# Fitting a minibinder to a RelE/ParE toxin

Exposed backbone wants hydrogen bonds, greasy side chains want cover, and charged groups are often content in water. A binder faced all three on this type II toxin-antitoxin system RelE/ParE family toxin from Chitinophagaceae, where the site spanned a strand edge and neighboring helices.

Target sequence: MPKYFITKKAVEDLTAIWEYTFETWSERQADKYYAMLAATFEQILEHPEMGKKYPEVDAGLMGLRVGKHIVFYRMMPANDIEVIRILHQSMDLKSRMEE

Starting minibinder, 94 residues: SLSGEVKAKFDGKDGYVQIQVEVRSEEEAKKLEDEAIELAREELKKNGVEDVELLSKEFKRLNPYLFEYSFVFRDKKTGERYEAEVVLLRRRKQ

Predicted structure:
């Protein structure tokens, strides 16, 4: 069965997104936004080609817009998915991807 | 007990392993320390680090959906240290 793996940096991104949304909006909005991100990981597993290619950032990198963020991922052997980063759409993607 | 599929990634160059499991609640995550230690030991063993001692352990709640055990192990043969992170992911609040 295909599965997703969330990298250390993506875990940090998820942590920060919930906290920012909680502080800026509300706990209810933070929970709702997080649920939307989590559902997107499952959607990517089911349809990994649905994302946009980002070869200018890194070879093989895919991205899917969700809310104000882009979920960056790679397709792995056995149809697994590696979630690489979850970055705000306004960020300098190449600079942030290389951290 | 851990009921979901375990996912792991080993980086022998940096002495690091990450393991992911699903949990149903923060309470479940907090009860799983011994299981998390064993998962980390097993992953190290699979990757040739067969005899380790646990040097430190820490649990953190990163947000309401993400919890993390951080372990430092020492390879008894080489003295090299390995950091293991067991990330516990909760799909929904309960």
């Amino acid at each position: 069965m295909p599965k997703y793996f969330i990298t250390k940096k993506a875990v940090e991104d998820l942590t920060a997104i919930w906290e920012y949304t909680f502080e800026t909006w509300s706990e209810r909005q933070a929970d709702k936004y997080y649920a939307m991100l989590a559902a997107t990981f499952e959607q990517i597993l089911e349809h990994p080609e649905m994302g946009k290619k980002y070869p200018e950032v890194d070879a093989g990198l895919m991205g899917l817009r969700v809310g104000k963020h882009i979920v960056f991922y790679r397709m792995m052997p056995a149809n697994d998915i590696e979630v690489i980063r979850i970055l705000h759409q306004s960020m300098d993607l190449k600079s942030r991807m290389e951290e | 007990s851990l009921s979901g599929e375990v996912k792991a990634k080993f980086d022998g160059k940096d002495g690091y392993v990450q393991i992911q499991v699903e949990v149903r609640s923060e309470e479940e995550a907090k009860k799983l320390e011994d299981e998390a230690i064993e998962l980390a030991r097993e992953e190290l063993k699979k990757n040739g680090v067969e005899d380790v001692e646990l040097l430190s352990k820490e649990f953190k709640r990163l947000n309401p959906y993400l919890f993390e055990y951080s372990f430092v192990f020492r390879d008894k043969k080489t003295g090299e240290r390995y950091e293991a992170e067991v990330v516990l992911l909760r799909r929904r609040k309960q």

Every structure, and every verdict on whether binding rose, fell or held, came from computation rather than measurement. Each design was built on, and compared with, the best so far: the baseline.

## The strand edge and the nearby helix

The first design changed glutamine 20 to isoleucine in the binder's second strand. Gln20 had rested on the target's Phe5 and Ile6 and hydrogen-bonded to the Ile6 backbone. The prediction was weaker binding. Isoleucine kept the packing but had no polar group for that bond, the likely cost.

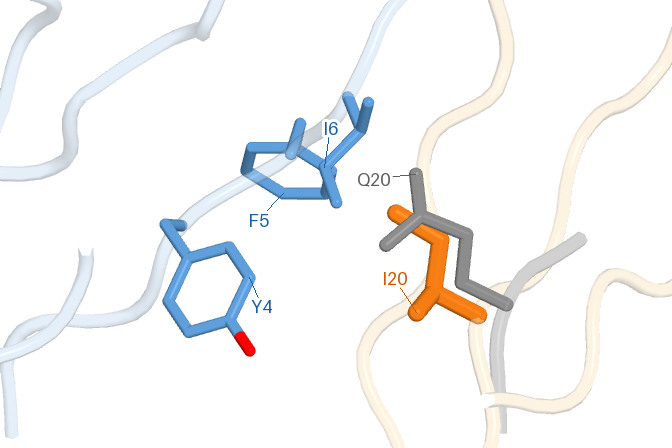
Glutamine 20 to isoleucine beside the target's Tyr4, Phe5 and Ile6, with the old side chain gray, the new one orange and target residues blue. The close-ups each come from a single predicted structure, whose polar contacts are dashed; the text counts only contacts that most of the models share.

In the third strand came leucine 62 to alanine, where the leucine had leaned on the target's Thr15. Carrying it, the binder was predicted to bind far worse. Alanine only grazed the target's Thr15 and Glu19, and the binder's Lys93 lost its salt bridges, suggesting that leucine's bulk helped seat the wider interface.

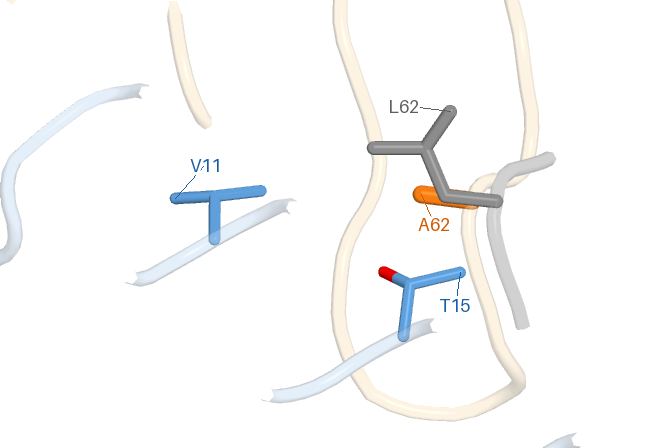
Leucine 62 to alanine near the target's Val11 and Thr15.

Tyrosine 16 to glutamine and glutamine 18 to valine came together in the second strand. Tyr16 had packed against the target's Lys8, while Gln18 touched Phe5 and bonded to the Ile6 backbone. Against the baseline, modelled binding was inferior. Both new residues merely brushed Lys8, so lost aromatic packing, the lost hydrogen bond or both could have been responsible.

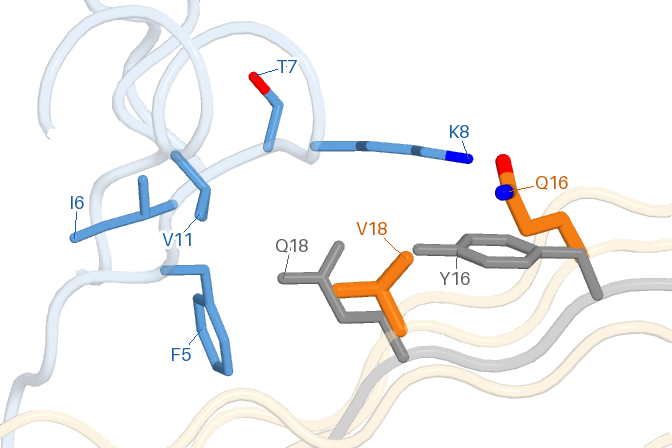
Tyrosine 16 to glutamine and glutamine 18 to valine, with the target's Phe5, Ile6, Thr7, Lys8 and Val11.

## Around the target's Lys8

Glutamate 85 to aspartate shortened a fifth-strand side chain that had formed a salt bridge with the target's Lys8. The computed effect on binding was favorable, and this became the baseline. The bridge remained, so the contacts did not explain the gain, though a shorter side chain may have had less freedom to lose.

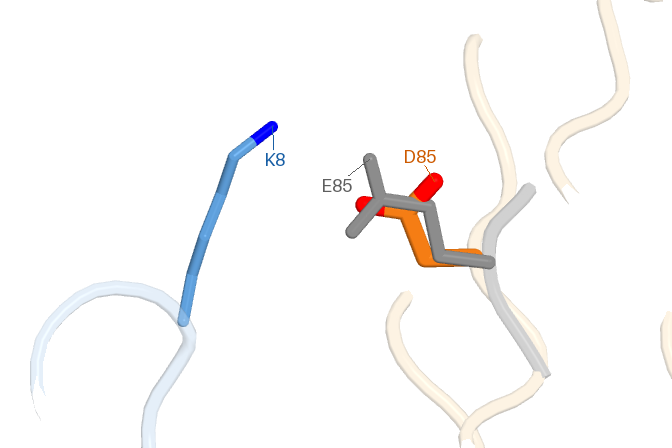
Glutamate 85 to aspartate beside the target's Lys8.

That same bridging residue then went from aspartate 85 to methionine. With it installed, the binder was expected to be weaker. Methionine lay against the target's Lys8 but offered no opposite charge, which probably mattered here.

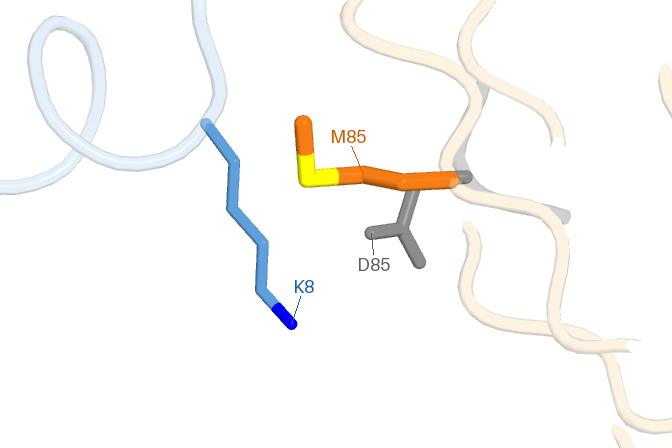
Aspartate 85 to methionine beside the target's Lys8.

## Across the strands and the tail

Another design paired lysine 9 to alanine, in the first strand, with lysine 93 to alanine, in the tail. Lys9 had touched the target's Phe5 and bridged to Glu82, while Lys93 bridged to Glu27 and Asp31. This variant was predicted to bind much worse. Neither alanine held a steady contact. Losing the charge pairs was a plausible cause, though the blame could not be divided.

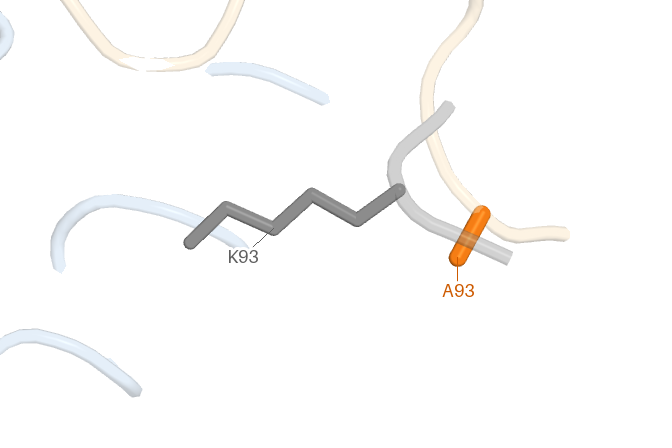
Lysine 93 to alanine, with the old binder laid onto the new pose and no target residue close enough to draw.

Glutamine 20 to histidine accompanied leucine 62 to glutamine, altering the binder's contacts with the target's Phe5, Ile6 and Thr15. Carrying both, it fell far below the baseline in predicted binding. No reliable bound arrangement emerged, so neither replacement could be judged separately.

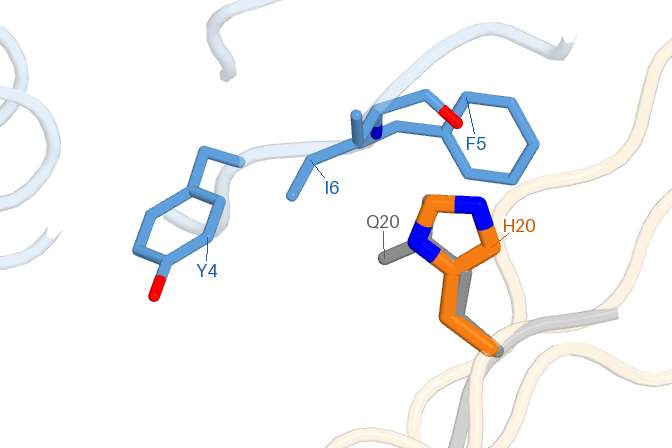
Glutamine 20 to histidine, with the variant laid onto the earlier design's pose beside the target's Tyr4, Phe5 and Ile6.

In the fourth strand, leucine 66 to methionine replaced a residue that had sat on the target's Leu14. Modelled binding proved superior, and the replacement joined Asp85 in the baseline. Methionine reached Val11 as well as Leu14, its flexible chain probably fitting this greasy patch better. The binder's Asn63 also gained a hydrogen bond to the target's Thr15, while Leu62 lost its packing there.

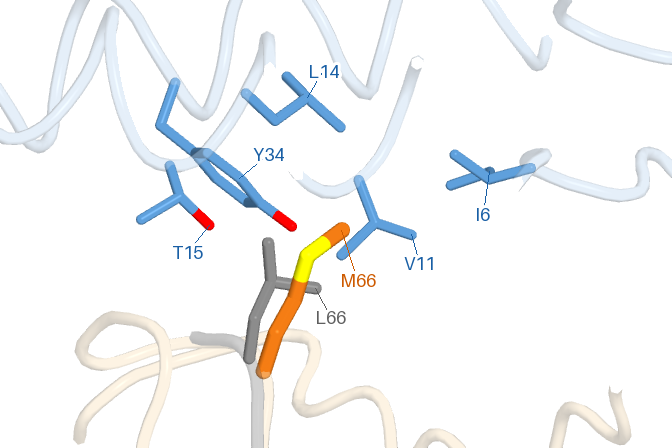
Leucine 66 to methionine among the target's Ile6, Val11, Leu14, Thr15 and Tyr34.

Glutamate 5 to tryptophan, in an early loop, came with glutamine 18 to asparagine. Glu5 had formed a salt bridge with the target's Lys3, and Gln18 had touched Phe5 and bonded to the backbone of Ile6 and Lys8. The computed effect was strongly unfavorable. Tryptophan settled on Phe5, while asparagine scarcely reached the target. The shorter amide may have fallen short of the backbone, but the lost salt bridge could also have contributed.

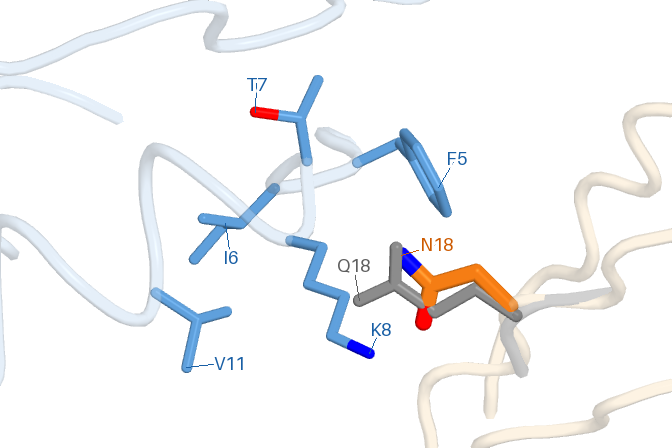
Glutamine 18 to asparagine near the target's Phe5, Ile6, Thr7, Lys8 and Val11.

Lysine 9 to leucine revisited the binder residue that lay on the target's Phe5 and paired with Glu82. The expected result was an inferior binder. Leucine still covered Phe5 but could not form the salt bridge, and the binder's Gln18 lost its bond to the Lys8 backbone. Lysine apparently offered both a greasy stem and a useful charged tip.

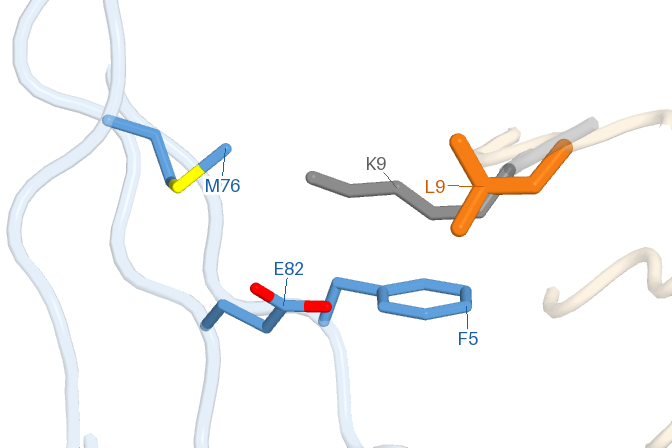
Lysine 9 to leucine with the target's Phe5, Met76 and Glu82.

## Outside the contact surface

Glutamate 68 to lysine and glutamate 80 to arginine reversed charges in the binder's fourth and fifth strands, where neither residue had steadily touched the target. This variant was predicted to bind better, and both replacements were carried forward.

The new residues made no steady contact either. Elsewhere, the binder's Gln20 gained a bond to the target's Tyr4 backbone, Leu62 regained Thr15 and Met66 reached Tyr34. Losses included the bridge from the binder's Asp85 to the target's Lys8. A more positive binder might have suited the site's acidic residues, but the cause, and each replacement's share, remained unclear.

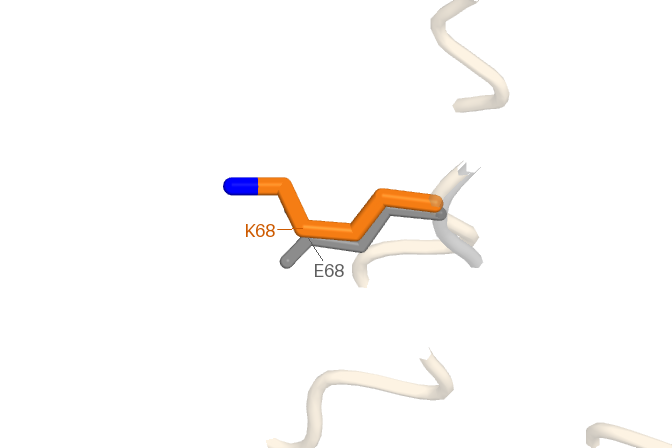
Glutamate 68 to lysine, with no target residue close enough to draw.

## Around the target's Trp18 and Glu42

Proline 64 to methionine altered the binder loop where proline had rested on the target's Trp18. Carrying it, the binder was expected to bind far worse. Methionine lay against Asp31 instead, and the binder's Leu62 and Val87 lost their packing. Proline's rigid ring probably both shaped the loop and suited the flat tryptophan.

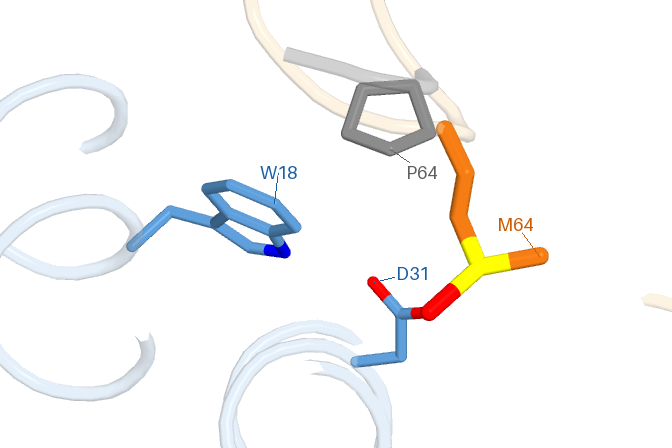
Proline 64 to methionine near the target's Trp18 and Asp31.

Leucine 62 to alanine returned on the updated baseline, where leucine again touched the target's Thr15. Modelled binding was markedly inferior. Alanine hardly reached the helix, the binder's Val87 left the target's Val11, and Arg91 lost its bridge to the target's Glu42. As before, removing bulk seemed to unsettle distant contacts.

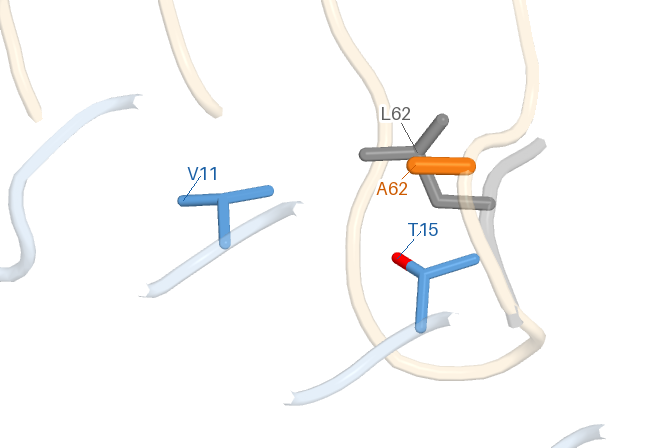
Leucine 62 to alanine with the target's Val11 and Thr15.

Glutamate 22 to arginine changed a second-strand residue that had only skimmed the target's Lys3. The computed effect was about neutral, and the baseline stood. Arginine bridged to the target's Glu42 while the binder's Arg91 let go of it, apparently an even trade.

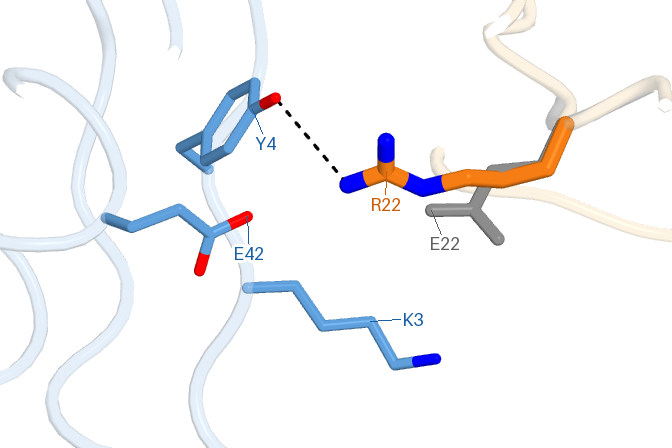
Glutamate 22 to arginine near the target's Lys3, Tyr4 and Glu42.

Tyrosine 65 to valine replaced a loop residue that had nestled against the target's Trp18, Asp31 and Tyr34 and hydrogen-bonded to Asp31. With valine installed, predicted binding was far poorer. No convincing complex formed in the model, plausibly because valine had neither the broad ring nor the hydroxyl.

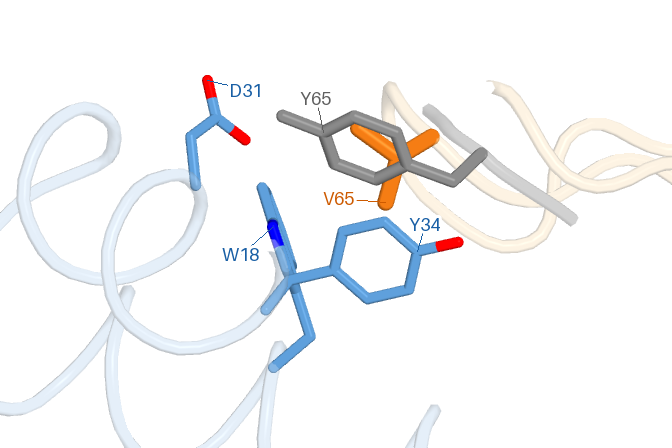
Tyrosine 65 to valine with the target's Trp18, Asp31 and Tyr34.

In the tail, arginine 91 to histidine changed a residue that had bridged to the target's Glu42 while sitting near the like-charged Lys3. Predicted binding stayed about the same, so the baseline was kept. Histidine made no lasting contact, and the lost attraction and relieved repulsion may have cancelled.

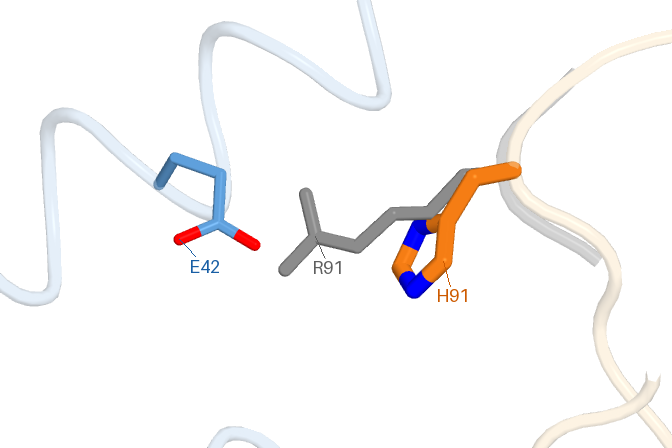
Arginine 91 to histidine near the target's Glu42.

## What the target wants

The best design carried glutamate 85 to aspartate, leucine 66 to methionine, glutamate 68 to lysine and glutamate 80 to arginine. It was predicted to bind far better than the start, with a confidently modelled interface.

Final sequence: SLSGEVKAKFDGKDGYVQIQVEVRSEEEAKKLEDEAIELAREELKKNGVEDVELLSKEFKRLNPYMFKYSFVFRDKKTGRRYEADVVLLRRRKQ

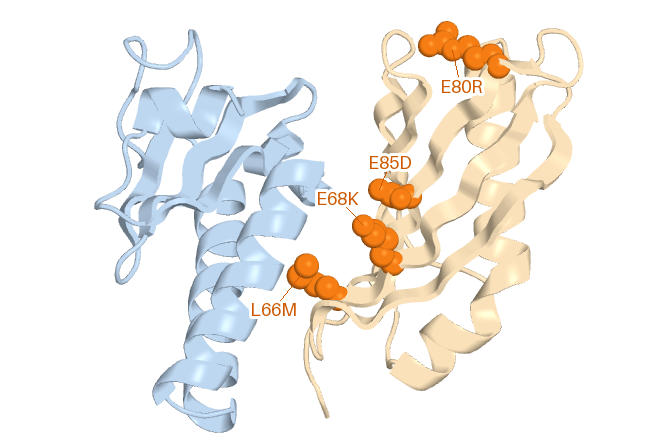
The whole final complex, with the target pale blue, the binder pale orange and side chains that differ from the start as orange spheres.

Along the target's strand edge, the predictions favored hydrogen bonds to exposed backbone, supplied by the binder's Gln20 and probably Gln18. Against the helices they favored shaped, largely nonpolar side chains: Leu62 on the target's Thr15, Pro64 on Trp18, Tyr65 across Trp18, Asp31 and Tyr34, and Met66 over Val11, Leu14 and Tyr34.

Among charges, they favored the binder's Lys9 opposite the target's Glu82, probably Lys93 opposite Glu27 and Asp31, and Lys68 with Arg80 outside the contact surface. Aspartate was preferred at binder position 85, although its salt bridge did not persist, and Arg91's bridge to the target's Glu42 looked dispensable. The predictions argued against shrinking Leu62 or Tyr65, giving up Pro64's ring, or trading the polar tips at binder positions 9, 20 and 85 for grease alone.